Scientist: The target is Coenzyme PQQ synthesis protein D (PqqD) from Leadbetterella byssophila: MKYSINPACTTANVGEEVVVLNADSGVYFSLNEVGGFLWEKIKAGPVSAEDLVNCVVEAYDTDEPTCKDDVLRILYELINENLIFEE

The starting binder is a nanobody, numbered sequentially along its chain: DVQLQASGGGSVQAGGSLRLSCVASQNISGFPLMGWYRQVPGSQRERVALIYNTDASYAGSVEGRFTISRDNAKNSIYLQMNNLKPEDSAVYYCRALDLGTYWGQGTQVTVSS

Predicted structure:
Amino acid sequence: MKYSINPACTTANVGEEVVVLNADSGVYFSLNEVGGFLWEKIKAGPVSAEDLVNCVVEAYDTDEPTCKDDVLRILYELINENLIFEE
Amino acid sequence: DVQLQASGGGSVQAGGSLRLSCVASQNISGFPLMGWYRQVPGSQRERVALIYNTDASYAGSVEGRFTISRDNAKNSIYLQMNNLKPEDSAVYYCRALDLGTYWGQGTQVTVSS
């Protein structure tokens, strides 16, 4: 299973935060630091949850179980807001 | 490693209800993100509902009619489907969205007008 960006979304940076507008719904969604990191990885191309966990583990020098929980929670939020699609 | 067994499908008339069950072979407290998907022959599987721990979300086409729930004590998730429509006819699959995606065997739902 891989994830990709909903093409109806546009991205802006507000300071250090990533803000995503879903143009179809008109809703803004603000991403925290880890969420913004994941968003940029998903935007660069279709990626799996495993790929995303590996990226976070490497970037933040933290353990895999903690990263897995954070990645799954953020993916759920992004899917729930229709910001990403499952392929 | 987890095996999922979906059940509760069947035939109903439009407006009817069904309750699907998905029983896992392992403790589902380790799988915080689970869900139901459905597939019509010739199409890709589509998301119906997700549950993250106890927080639920739904595809727009089923919101207000379907309810996903989780019972960790029974190692199960459920899908209560009310006010069924012919377009809800599909094979329904449960899924655990750990790093490796785990799918259950499907259960057929058929809604006649």
């Amino acid at each position: 299973m891989k994830y990709s960006i909903n093409p109806a979304c546009t991205t802006a940076n507000v300071g250090e935060e990533v803000v995503v507008l879903n143009a179809d719904s008109g809703v803004y969604f603000s991403l925290n630091e880890v969420g913004g990191f994941l968003w940029e990885k998903i935007k660069a191309g279709p990626v799996s949850a495993e790929d995303l966990v590996n990226c976070v583990v490497e970037a933040y020098d933290t353990d895999e179980p903690t990263c897995k929980d954070d990645v799954l929670r953020i993916l759920y939020e992004l899917i729930n807001e229709n910001l990403i699609f499952e392929e | 490693d987890v095996q999922l067994q979906a059940s509760g499908g069947g035939s109903v008339q439009a407006g009817g209800s069904l309750r699907l069950s998905c029983v896992a072979s392992q403790n589902i407290s380790g799988f915080p993100l689970m869900g139901w998907y459905r597939q019509v022959p010739g199409s890709q599987r589509e998301r119906v509902a997700l549950i993250y721990n106890t927080d639920a979300s739904y595809a727009g086409s089923v919101e207000g009619r379907f309810t996903i729930s989780r019972d960790n004590a029974k190692n199960s998730i459920y899908l209560q489907m009310n006010n069924l429509k012919p377009e809800d006819s599909a094979v329904y699959y449960c899924r655990a969205l750990d790093l490796g995606t785990y799918w259950g065997q499907g259960t057929q739902v058929t809604v006649s007008s």

Where do they meet?

Colleague: Mostly on the target's helices, including E50, V53, K68, L72, R73, Y76, I79 and N80, with Y3 and E86 on strands and M1 in a loop. The structures and all effects on binding are computed predictions, not measurements.

Scientist: In the binder's CDR2, Y52 rests against the target's R73 and Y76. What does Y52H do?

Colleague: It underperforms in silico, and no reliable placement emerges. Histidine's smaller, more polar ring may cover that surface poorly.

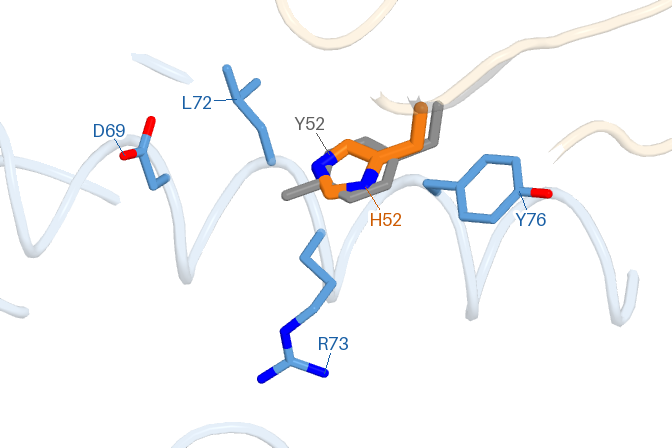
Y52H near the target's D69, L72, R73 and Y76, with the old side chain gray, the new one orange and target residues blue. Dashes in these pictures mark polar contacts in a single prediction; some don't hold up in repeat predictions, and the text doesn't count them.

Scientist: The binder's L97, in CDR3, only grazes the target's Y3, L72 and E86. What about L97I?

Colleague: That is predicted to improve binding, so this design becomes the parent sequence. Isoleucine grazes the same residues, leaving the gain unexplained by contacts.

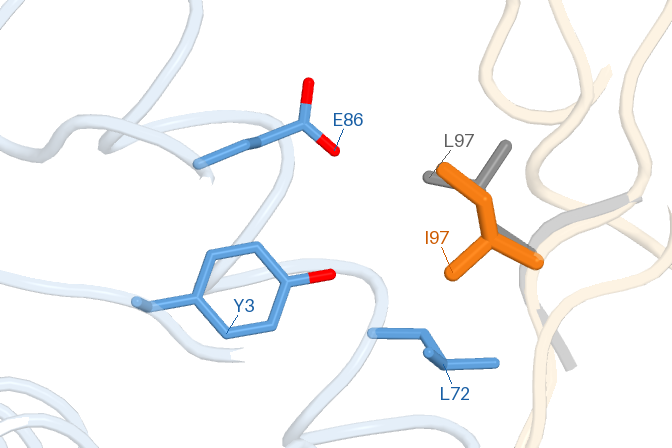
L97I beside the target's Y3, L72 and E86.

Scientist: The binder's Y52 now touches L72, R73 and Y76 and hydrogen-bonds to the target's D69 backbone. And Y52L?

Colleague: Predicted affinity is about unchanged, and tyrosine stays. Leucine keeps only R73 and Y76, which suggests the D69 bond is dispensable.

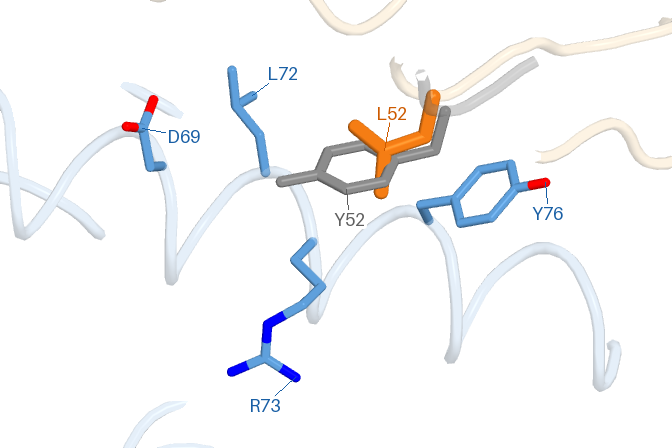
Y52L with the target's D69, L72, R73 and Y76.

Scientist: Also in CDR2, L50 lies against the target's Y76 and I79. How does L50F fare?

Colleague: It is computed to be strongly unfavorable, with no dependable docking. The ring is probably too bulky for the space leucine fills.

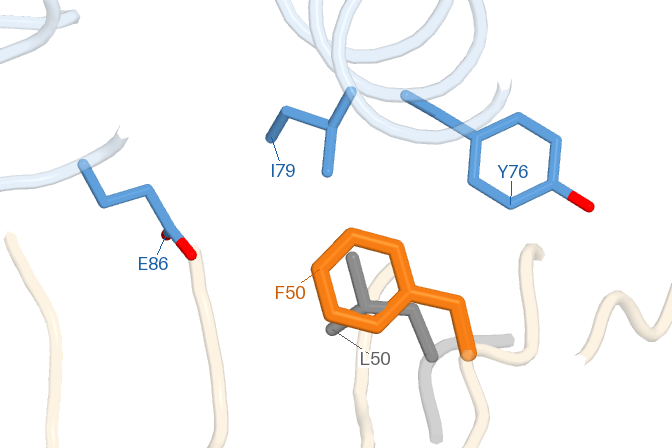
L50F near the target's Y76, I79 and E86.

Scientist: In CDR1, P32 just brushes the target's L72. What happens with P32A?

Colleague: Predicted affinity falls. Alanine makes no lasting contact with the target, and the loop may also miss proline's stiffness.

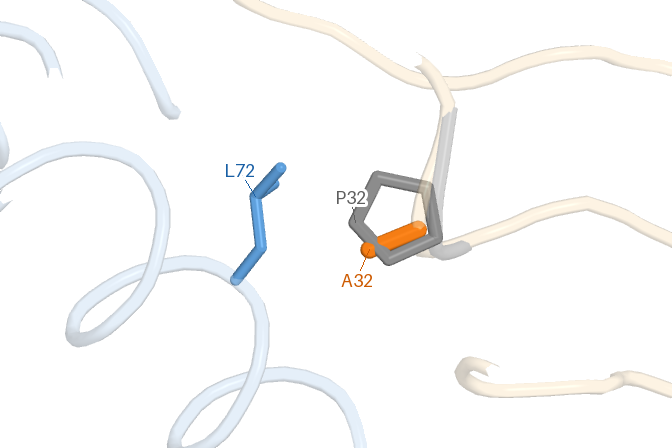
P32A beside the target's L72.

Scientist: S57 in CDR2 touches the target's Y76 and N80, with a backbone hydrogen bond to Y76. What of S57F?

Colleague: It is predicted to impair binding severely, and the complex has no trustworthy arrangement. A backbone this close to the target likely leaves little room for a ring.

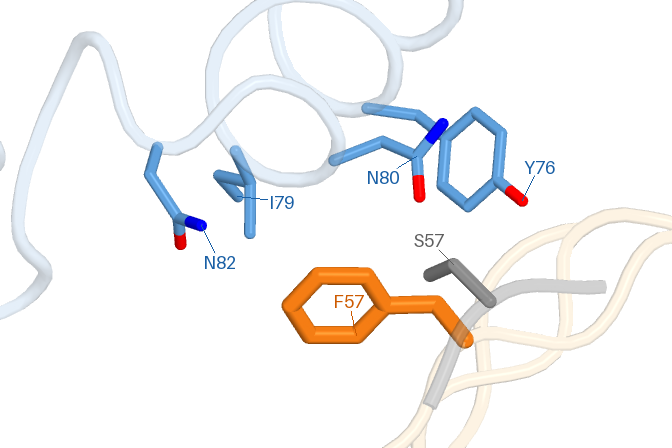
S57F near the target's Y76, I79, N80 and N82.

Scientist: Back to the binder's Y52, with its D69 bond and its contacts to L72, R73 and Y76. What does Y52F give?

Colleague: It outperforms the parent sequence in silico and replaces it. The ring keeps L72, R73 and Y76 without the bond, while the binder's L99 gains the target's E64. Perhaps the hydroxyl costs more to pull from water than its bond repays.

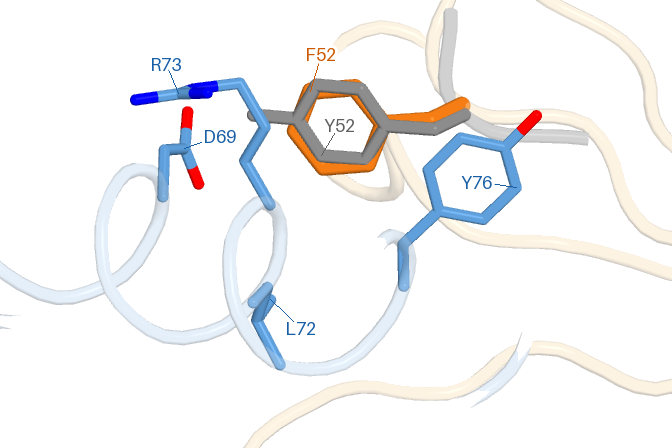
Y52F with the target's D69, L72, R73 and Y76.

Scientist: That L99, in CDR3, now meets the target's E50, V53, E64 and K68. How about L99T?

Colleague: The replacement is predicted to be harmful. Threonine keeps E50 and K68 but loses V53 and E64, plausibly because it is too short with the loop as it sits here.

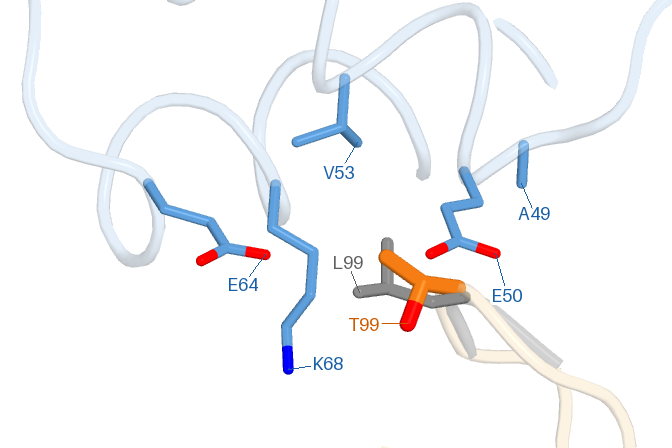
L99T among the target's A49, E50, V53, E64 and K68.

Scientist: A56 in CDR2 has only a glancing contact with the target's Y76. And A56F?

Colleague: Predicted affinity falls sharply. F56 makes a backbone hydrogen bond to Y76, but the binder's S57 no longer nestles against that tyrosine. The bulk may displace the loop.

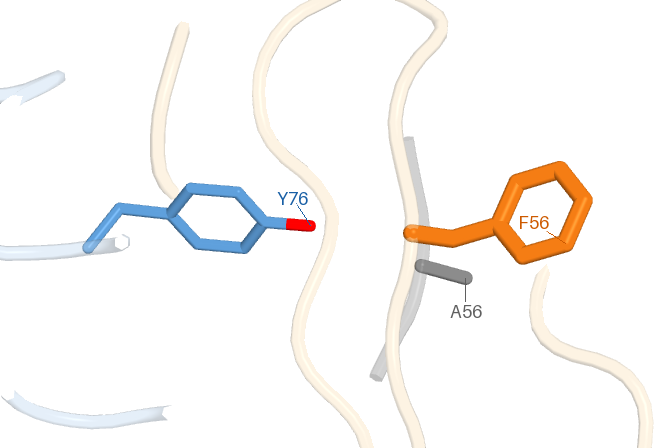
A56F beside the target's Y76.

Scientist: Next is A56P+S57G+I97Q+L99T. Beforehand, the binder's A56 grazes Y76, and S57 touches Y76 and hydrogen-bonds to N80. I97 brushes Y3, L72 and E86, while L99 meets E50, V53, E64 and K68. What results?

Colleague: The combination is computed to be favorable and becomes the parent sequence. P56 and G57 both form backbone hydrogen bonds to Y76. Q97 lightly touches Y3, A49 and L72, and T99 now reaches everything leucine did.

Elsewhere, the binder's P32 settles against L72, R95 hydrogen-bonds to Y3, and W103 meets M1. Its D55 loses a hydrogen bond to Y76, and D98 its salt bridge to K68. The loops may have reseated, but no single replacement can take the credit.

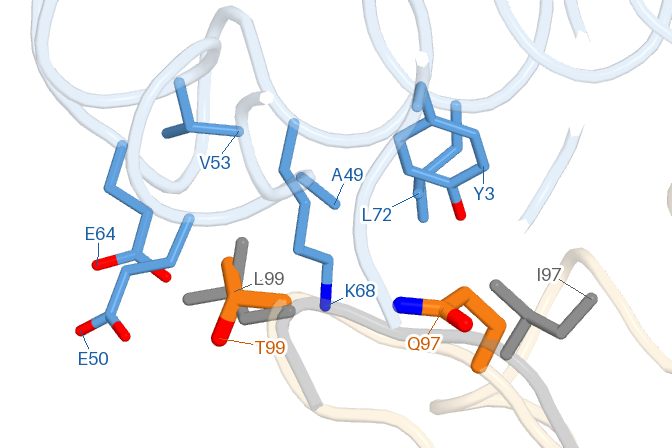
L99T and I97Q with the target's Y3, A49, E50, V53, E64, K68 and L72.

Scientist: With the binder's Q97 grazing Y3, A49 and L72, what does Q97L do?

Colleague: It underperforms in silico. Leucine brushes Y3, L72 and E86, and the new contacts of the binder's P32, R95 and W103 disappear. Glutamine seems to help position its neighbors despite touching little itself.

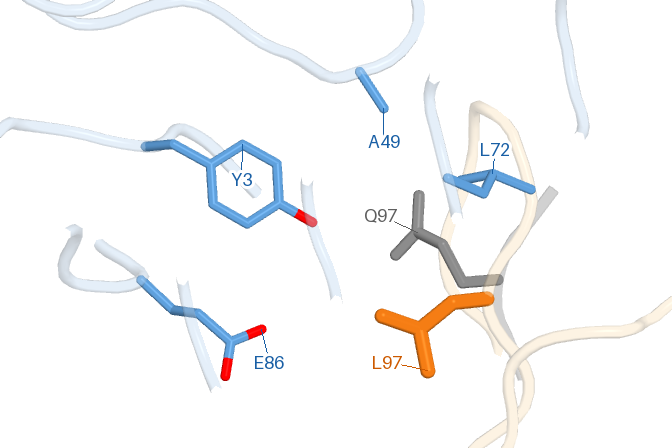
Q97L near the target's Y3, A49, L72 and E86.

Scientist: The binder's F52 spans L72, R73 and Y76. What about F52P?

Colleague: It is predicted to be very harmful. Proline retains only Y76. The binder's Q97 gains a hydrogen bond to Y3 and closer contact with L72, but L50 loses I79, D55 loosens against Y76, and R95 loses its Y3 bond. Proline probably both removes surface and distorts the backbone.

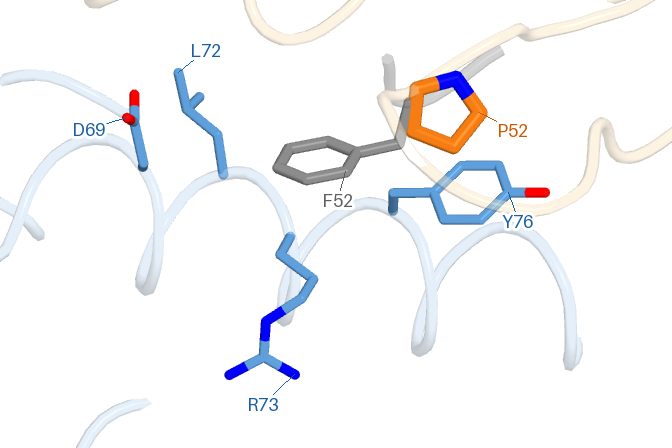
F52P with the target's D69, L72, R73 and Y76.

Scientist: Consider L33I+F52I+Y58R+T101R. The binder's L33 in CDR1 touches Y76, F52 covers L72, R73 and Y76, Y58 in CDR2 skims N80, and T101 in CDR3 meets M1. How does that design fare?

Colleague: It underperforms badly in silico, with no credible binding position. Branched isoleucines might fit poorly around Y76, but the replacements cannot be judged separately.

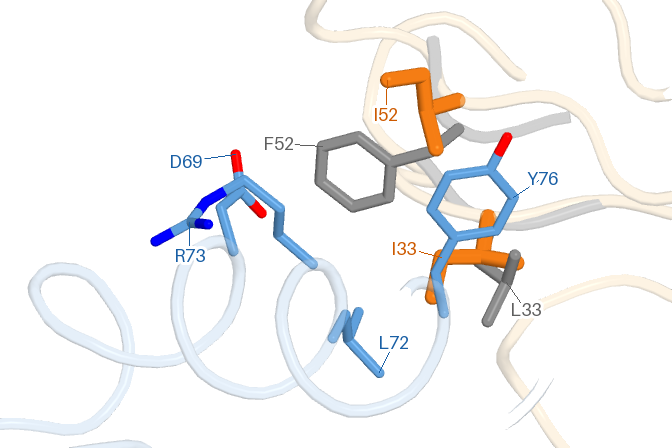
F52I and L33I laid onto the parent sequence's pose, near the target's D69, L72, R73 and Y76.

Scientist: And F52L alone, where the binder's ring meets L72, R73 and Y76?

Colleague: Predicted affinity drops steeply. Leucine keeps R73 and Y76 but misses L72. It matched tyrosine earlier with those same contacts, so they don't fully explain this. The comparison is now with phenylalanine, and the surrounding loops have changed.

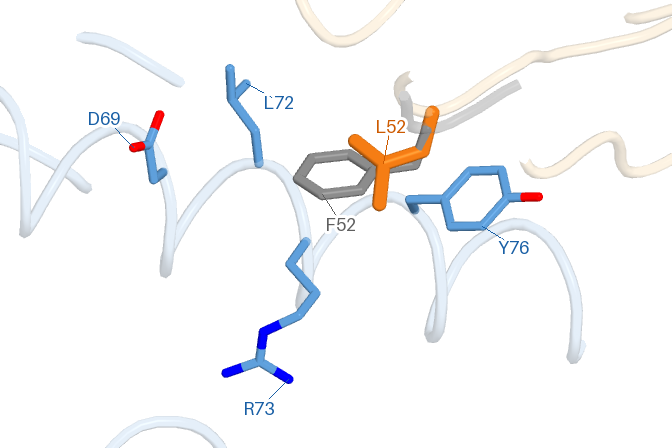
F52L with the target's D69, L72, R73 and Y76.

Scientist: What does F52W do on that same L72, R73 and Y76 patch?

Colleague: It is predicted to be harmless but no better, so phenylalanine stays. Tryptophan keeps the patch and adds D69, while the binder's P32 loses L72 and D55 loosens against Y76. The gains and losses may cancel.

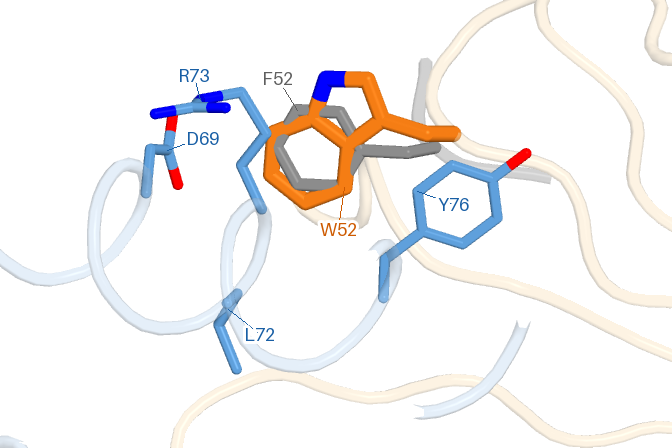
F52W with the target's D69, L72, R73 and Y76.

Scientist: In CDR3, D98 leans on the target's K68. What about D98P?

Colleague: It is computed to be highly unfavorable. Proline still touches K68, and the binder's L33 gains L72 while Q97 gains M1. However, R95 loses both its Y3 hydrogen bond and its E86 salt bridge, and T99 loses E50. Proline likely bends the loop, besides removing a charge that complements lysine.

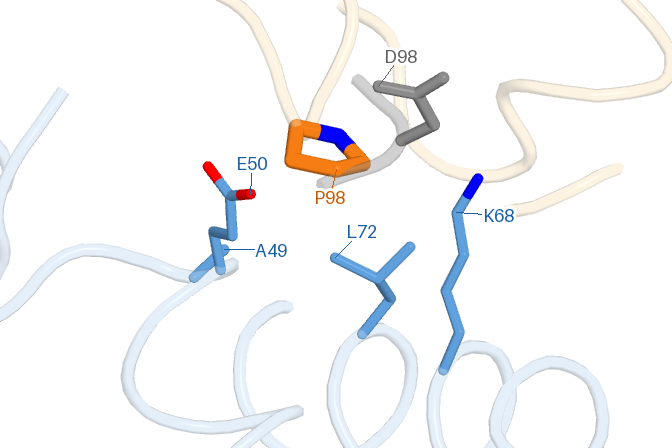
D98P near the target's A49, E50, K68 and L72.

Scientist: Which design comes out best overall?

Colleague: The one carrying Y52F+A56P+S57G+L97Q+L99T relative to the start. It far outperforms the starting nanobody in silico, with a confidently modelled interface: DVQLQASGGGSVQAGGSLRLSCVASQNISGFPLMGWYRQVPGSQRERVALIFNTDPGYAGSVEGRFTISRDNAKNSIYLQMNNLKPEDSAVYYCRAQDTGTYWGQGTQVTVSS

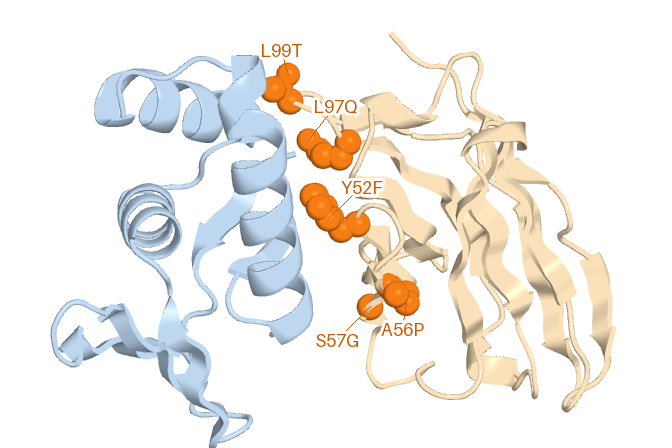
The final complex, with the target pale blue, the binder pale orange and side chains that differ from the start as orange spheres.

Scientist: So what does this target want from a binder?

Colleague: The predictions favor enclosing the target's Y76 with the binder's L33, L50 and F52, backed by backbone hydrogen bonds from positions 55 to 57. Position 52 does best with a hydrophobic ring spanning L72, R73 and Y76, either phenylalanine or tryptophan. Leucine suits 50, proline suits 32, and compact residues suit 56 and 57.

On the polar side, the binder's R95 and Y37 engage the target's E86, R95 also bonds to Y3, and R47 bonds to N82 and the I79 backbone. In CDR3, the predictions prefer glutamine or isoleucine to leucine at 97 and keep aspartate at 98 beside K68. Threonine at 99 covers the patch around V53 only alongside its companion replacements.

They argue against phenylalanine at 50, 56 or 57, proline at 52 or 98, and trading the phenylalanine at 52 for something smaller.